Target (a polyketide cyclase from Gammaproteobacteria, possibly a single domain of it): MEFNEKIVIKALPENIYPFYSQVSEWKNWDPDVVYSSIEGDFTQGATGTLKPQKGPEAKIVFTEVTHNKSFTTITKLPFCTITFVHLLEQVGADTEVTHAVNFTGFLSPLFGQLIGKQIKRTLPNTMQGLKKAVEMYNDEQAA

Starting nanobody: DVQLQASGGGSVQAGGSLRLSCVASQNLSDLKVLGWYRQVPGSQRERVALIYFKISDYAGSVEGRFTISRDNAKNSIYLQMNNLKPEDSAVYYCRARDDDGYWGQGTQVTVSS

Folding the sequences together gives this model.
């Protein structure tokens, strides 16, 4: 199971990226996050936790972090891996933001039905939350 | 309706320091963007510093000299101003924003050479 959401945010990638790198603050813009944390720096190989509104606290591993451009996390479940890709692509003065979700492994059809449908329902709200937070902050910077 | 009360302005010699305070009438955690702006007579208000939880930003002219902070327990926003210059003289206003924007009263900062 794979799906994504895209949104255009009226900001440059360097103005969006701090909202990703401050992992403990994700709850302030992502309505699906109750709390989140990272051990150490926002870099490849870091580990952390995330508690969604629905479901148990999950361990996350940052498998890719590229400054002002992207980061990727994985969560391992029994016989299933969930991959979350976050990509910033500059388009003029704006950024096209992509959040992509992919389920892999033997039990990915099961977890796709149990968890993936819920994530797919909430992902647009995550995108709108990021857009509102970034654009509100960016509007104040331009003043 | 959010009330913001700014204080801590005054006169200081160049190279000196001041700390501005702004007390909010409601919990700061309910306000998304907090900041300090300044205005000289005949000019528009200009951004000095912003903070969104742990993300902060400064005007280039004050970066490295000024620090914005928040204290949720005291419902207060601060601006620590170090190494003050005559061009920092202005009326300083605190601002808070959720969906709506709110301004505090101004506090005068005067830096003499």
């Amino acid at each position: 199971m794979e799906f994504n959401e895209k949104i255009v945010i009226k900001a440059l990638p360097e103005n969006i990226y701090p909202f990703y790198s401050q992992v403990s603050e994700w709850k302030n813009w992502d309505p699906d996050v109750v709390y989140s944390s990272i051990e150490g720096d926002f870099t490849q190989g870091a580990t952390g936790t995330l508690k969604p509104q629905k479901g148990p606290e999950a361990k996350i591993v940052f498998t890719e972090v590229t400054h002002n451009k992207s980061f990727t996390t994985i969560t391992k479940l029994p016989f299933c891996t969930i991959t979350f890709v976050h990509l910033l692509e500059q388009v003029g003065a704006d950024t096209e933001v992509t959040h992509a979700v992919n389920f892999t492994g033997f039990l990915s059809p099961l977890f796709g039905q149990l968890i993936g449908k819920q994530i797919k329902r909430t992902l647009p709200n995550t995108m709108q939350g990021l857009k509102k937070a970034v654009e509100m902050y960016n509007d104040e910077q331009a003043a | 309706d959010v009330q913001l009360q700014a204080s801590g302005g005054g006169s200081v010699q160049a190279g000196g320091s001041l700390r501005l305070s702004c007390v909010a009438s409601q919990n700061l955690s309910d306000l998304k963007v907090l900041g300090w702006y300044r205005q000289v007579p005949g000019s528009q208000r200009e951004r000095v510093a912003l903070i969104y939880f742990k993300i902060s930003d400064y005007a280039g002219s004050v970066e490295g000299r000024f620090t914005i902070s928040r204290d949720n327990a005291k419902n207060s926003i601060y601006l620590q101003m170090n190494n003050l210059k005559p061009e920092d003289s202005a009326v300083y206003y605190c601002r808070a924003r959720d969906d709506d924007g709110y301004w505090g009263q101004g506090t005068q900062v005067t830096v003499s050479s």

The site was mostly helical and came from two stretches of the target. One supplied P18, F19, S24, E25, N28 and W29, with Q22 in a loop. The other, near the C-terminus, supplied K132, A133, M136, Y137, D139, E140 and Q141, followed by A143 in a loop. The nanobody met it with all three CDRs and with framework residues Y37 and R47. Numbering is sequential along each chain, so it does not follow an antibody scheme. The structures and every gain or loss in binding were computed, and none was checked by experiment.

R97N gave a much poorer predicted binder than the starting sequence. In CDR3, R97 had packed against the target's M136 and E140 and formed a salt bridge with E140. Asparagine is short and neutral, so lost reach and charge were plausible causes, although the mutant could not be placed reliably on the target.

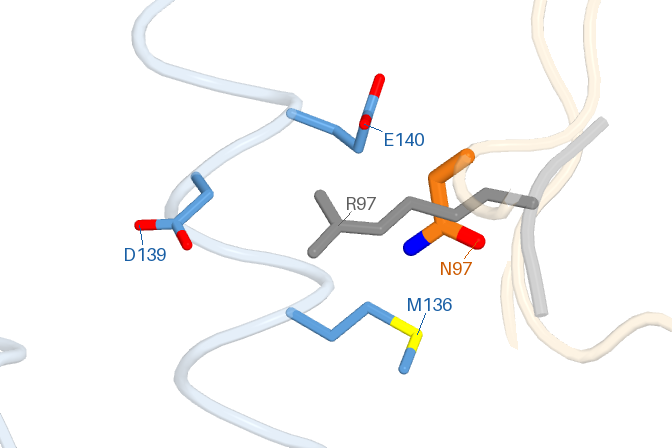
R97N is overlaid on the parent's pose near M136, D139 and E140, with the old side chain gray, the new one orange and target residues blue. In every panel, a dashed line is a polar contact in that particular model; some don't hold up in repeat predictions, and the text doesn't count them.

With F53L, the nanobody was a poorer predicted binder. F53, in CDR2, had rested against the target's N28. The leucine's position was uncertain, but it may have been a weak substitute for a flat ring lying against that helix.

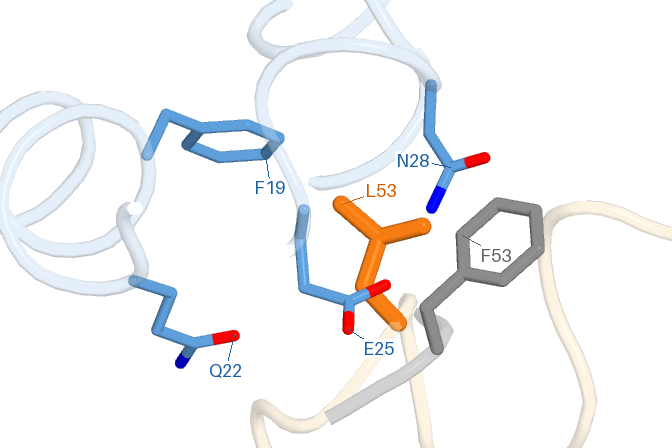
F53L is shown with target residues F19, Q22, E25 and N28.

Y52N+I55N+S56M, all in CDR2, was a poorer predicted binder than the parent sequence. Y52 had packed against the target's F19, A133 and Y137 and hydrogen-bonded to the N28 backbone, while I55 lay against P18, F19 and Y137. S56 only grazed Y137. Putting small polar amides on this largely hydrophobic patch probably cost packing, but no dependable pose emerged and the mutations could not be judged separately.

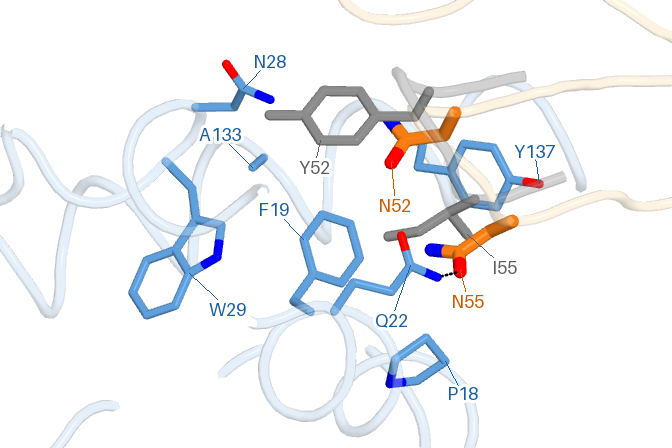
Y52N and I55N appear beside target residues P18, F19, Q22, N28, W29, A133 and Y137.

S56N alone made a poorer predicted binder. The serine had only brushed the target's Y137, and the mutant's placement was unresolved, so the contacts did not explain the loss.

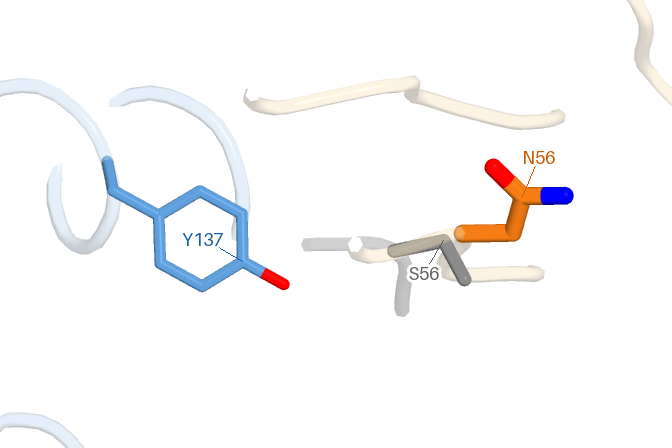
S56N is drawn next to the target's Y137.

R95Y turned the parent into a much poorer predicted binder. Like R97, this CDR3 arginine had packed against the target's E140 and paired with its charge. Tyrosine cannot make a salt bridge. There was no trustworthy model of the new complex, but the two arginine mutants together suggested that E140 favored having both positive partners.

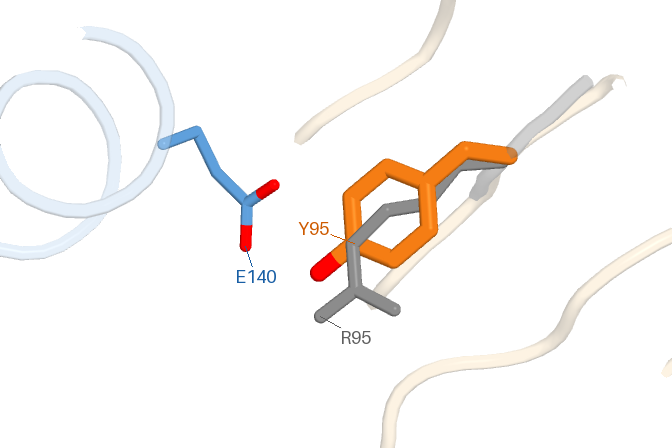
R95Y is superimposed on the parent's pose beside the target's E140.

Y52H was a much poorer predicted binder. Histidine kept a ring where the tyrosine had met the target's F19, A133 and Y137, but a smaller, more polar one, which probably suited that greasy surface less well. Its own contacts remained uncertain.

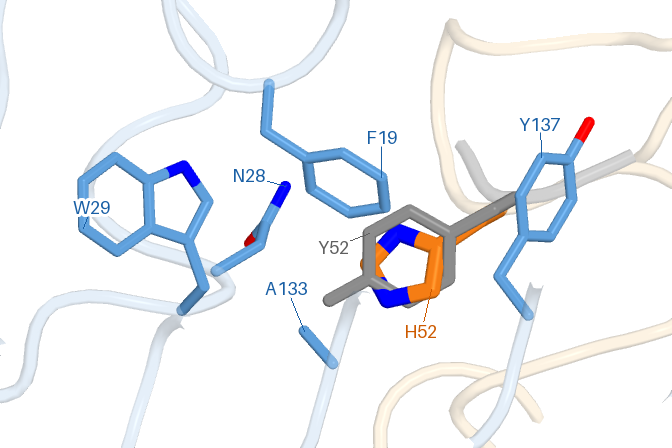
Y52H is shown among target residues F19, N28, W29, A133 and Y137.

The K54R mutant came out as a poorer predicted binder. K54, in CDR2, had packed against the target's E25 and formed a salt bridge with it. Arginine preserved the charge, so its longer side chain and broad tip may have fitted less well, though no reliable pose was available to show this.

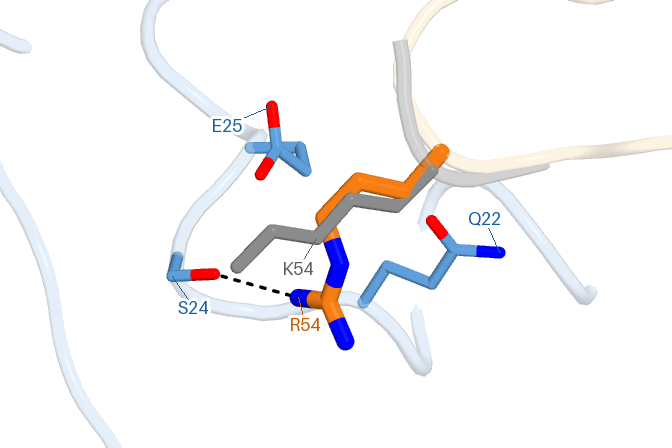
K54R appears with the target's Q22, S24 and E25.

Y52R+R95S+D98E produced a much poorer predicted binder, with no clear placement on the target. It put a charge at the position facing the target's F19, A133 and Y137, removed the arginine at 95 that had paired with E140, and lengthened a CDR3 residue that hardly reached M136. Either of the first two could have been costly, but their shares were unknown.

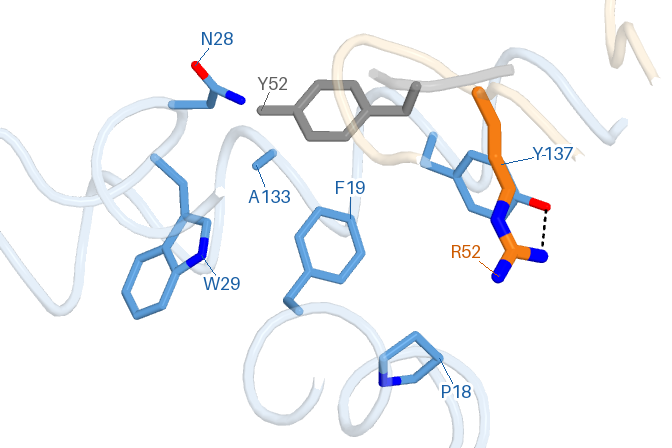
Y52R is drawn with target residues P18, F19, N28, W29, A133 and Y137.

F53H+I55W+R97H was a much poorer predicted binder. The ring beside the target's N28 became more polar, a bulky indole replaced the isoleucine against P18, F19 and Y137, and a mostly neutral histidine replaced an arginine paired with E140. The lost charge echoed R97N, but with three mutations and an uncertain pose, no single cause could be assigned.

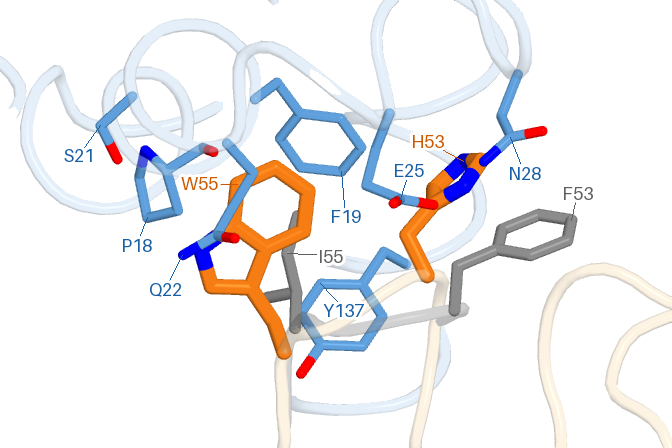
I55W and F53H are laid over the parent's pose near target residues P18, F19, S21, Q22, E25, N28 and Y137.

V33F yielded a poorer predicted binder. This CDR1 valine had nestled against the target's M136, Y137 and E140. A phenyl ring may have been too large for that space, although the mutant was not modelled well enough to show a clash.

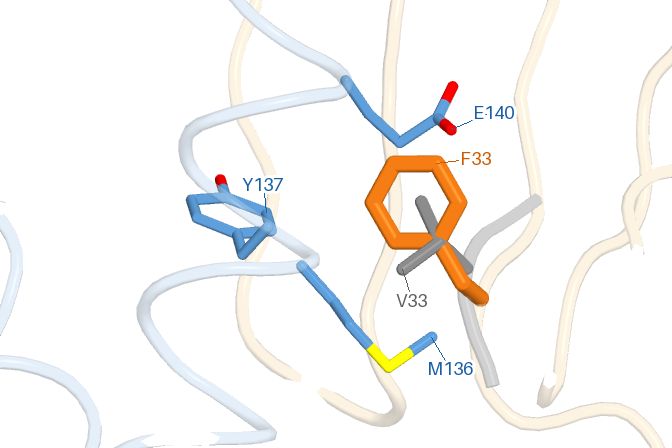
V33F is shown against the target's M136, Y137 and E140.

Y52M was a much better predicted binder and became the parent sequence. Methionine gave up the hydrogen bond to the target's N28 backbone but kept the packing against F19, A133 and Y137. The neighboring F53 also gained contact with the target's F19 and E25. A flexible, nonpolar side chain apparently fitted this patch better than tyrosine or histidine and may have let the loop settle closer. The hydrogen bond was evidently dispensable in the model.

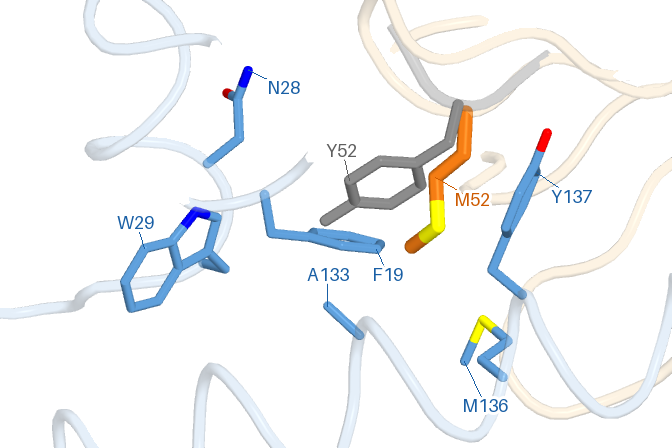
Y52M sits among target residues F19, N28, W29, A133, M136 and Y137.

Adding I55L+S56T+D98N gave a better predicted binder, and all three were carried forward with M52. In the Y52M parent, I55 had packed against the target's P18, F19 and Y137 and made a backbone hydrogen bond to Q22. Leucine kept that packing and now packed against Q22 in place of the hydrogen bond. T56 and N98 stayed as marginal to Y137 and M136, respectively, as their predecessors. Leucine's different branching may have helped, but none of these mutations was tested alone.

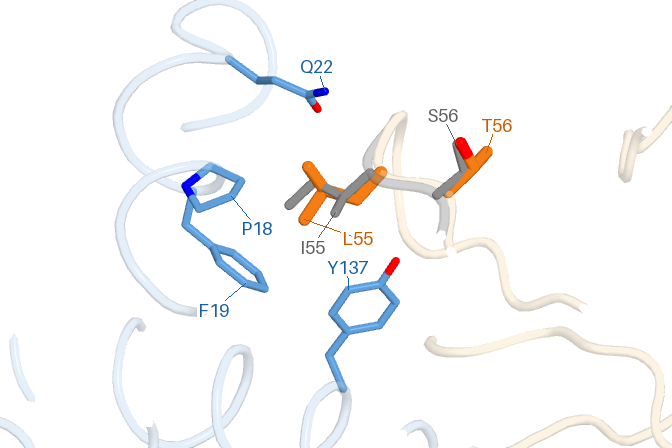
I55L and S56T are drawn with the target's P18, F19, Q22 and Y137.

L50S+F53I+N98Q was a much poorer predicted binder than that new parent. L50, in CDR2, had covered the target's Y137, E140 and Q141, which a small serine would struggle to do. F53 had spanned F19, E25 and N28, whereas N98 scarcely met M136. The mutant had no well-defined pose, leaving lost packing at 50 or 53 as a reasonable guess.

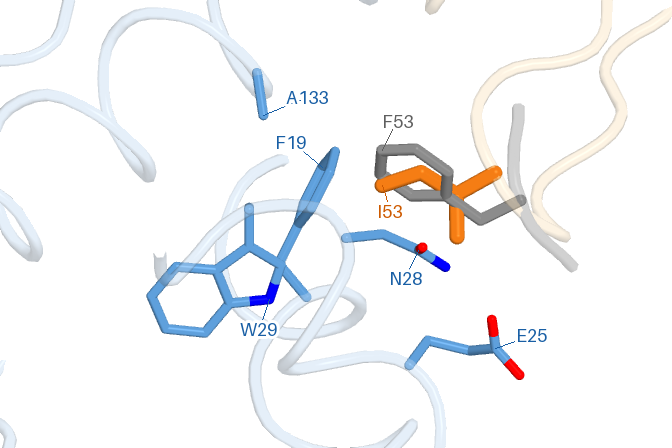
F53I, from the triple mutant, appears with target residues F19, E25, N28, W29 and A133.

F53I by itself also made a much poorer predicted binder, again without a reliable pose. This mutation was therefore enough for a large loss, and the effects of L50S and N98Q remained unknown. Together with F53L, it suggested that the surface formed by the target's F19, E25 and N28 preferred a broad aromatic face to a branched aliphatic side chain.

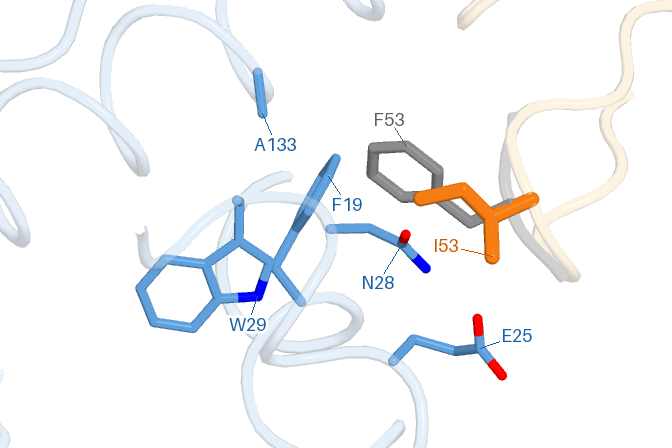
The single mutation F53I is shown beside the target's F19, E25, N28, W29 and A133.

M52H+L55I+D57S proved a much poorer predicted binder. H52 still touched the target's F19 and Y137 but lost A133, and I55 no longer packed against Q22. In CDR2, D57 had made a backbone hydrogen bond to Y137 and had both packed against and hydrogen-bonded to Q141, whereas serine only hydrogen-bonded to Y137. F53 also lost its contact with F19. The result agreed with Y52H, though the thinning of contacts across the loop could have come from any of the mutations.

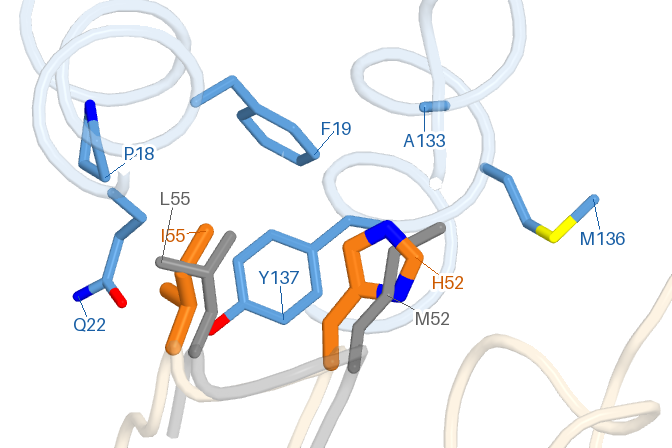
L55I and M52H are drawn with target residues P18, F19, Q22, A133, M136 and Y137.

K32D+V33I+L50F gave a better predicted binder and was kept. In CDR1, D32 packed against the target's M136 as the lysine had, while I33 retained M136 and E140 but lost Y137. F50 met the same Y137, E140 and Q141 as the leucine, now with a wider, aromatic surface. Elsewhere, M52 gained packing against M136 and T56 gained a backbone hydrogen bond to Y137, while R97 stopped packing against E140 but kept its salt bridge. A snugger fit along this helix was a plausible explanation, with no one mutation established as the cause.

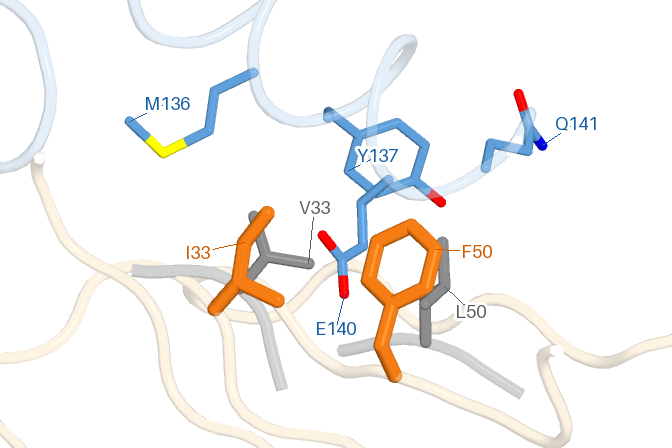
L50F and V33I are shown with the target's M136, Y137, E140 and Q141.

The best design overall was thus K32D+V33I+L50F+Y52M+I55L+S56T+D98N, a much better predicted binder than the start, with a confidently modelled interface.

Final sequence: DVQLQASGGGSVQAGGSLRLSCVASQNLSDLDILGWYRQVPGSQRERVAFIMFKLTDYAGSVEGRFTISRDNAKNSIYLQMNNLKPEDSAVYYCRARNDDGYWGQGTQVTVSS

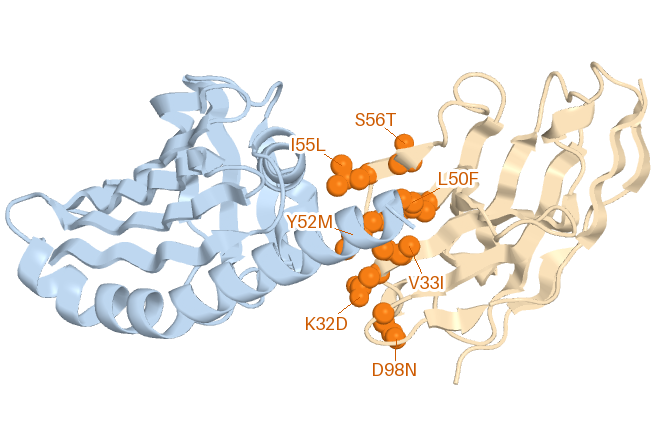
The whole final complex is shown with the target pale blue, the binder pale orange and the side chains that differ from the start as orange spheres.

The predictions favored a nonpolar CDR2 core flanked by charge pairs. The binder's position 52 did best with flexible methionine against the target's F19, A133, M136 and Y137. Position 53 favored phenylalanine over F19, E25, N28 and A133. Leucine at 55 against P18, F19, Q22 and Y137, phenylalanine at 50 against Y137, E140 and Q141, and a modest aliphatic residue at 33 against M136 and E140 completed the packing, though the residues adopted there were supported only in combination.

Around that core, the models favored the binder's R95 and R97 for the target's E140, and K54 for E25. The final model also had the binder's Y37 hydrogen-bonding to E140, R47 and D57 engaging Q141, the T56 backbone bonding to Y137, and D99 pairing with K132, although these contacts were not tested individually. The predictions argued against removing either CDR3 arginine, and against histidine at 52, leucine or isoleucine at 53, arginine at 54, asparagine at 56 and phenylalanine at 33.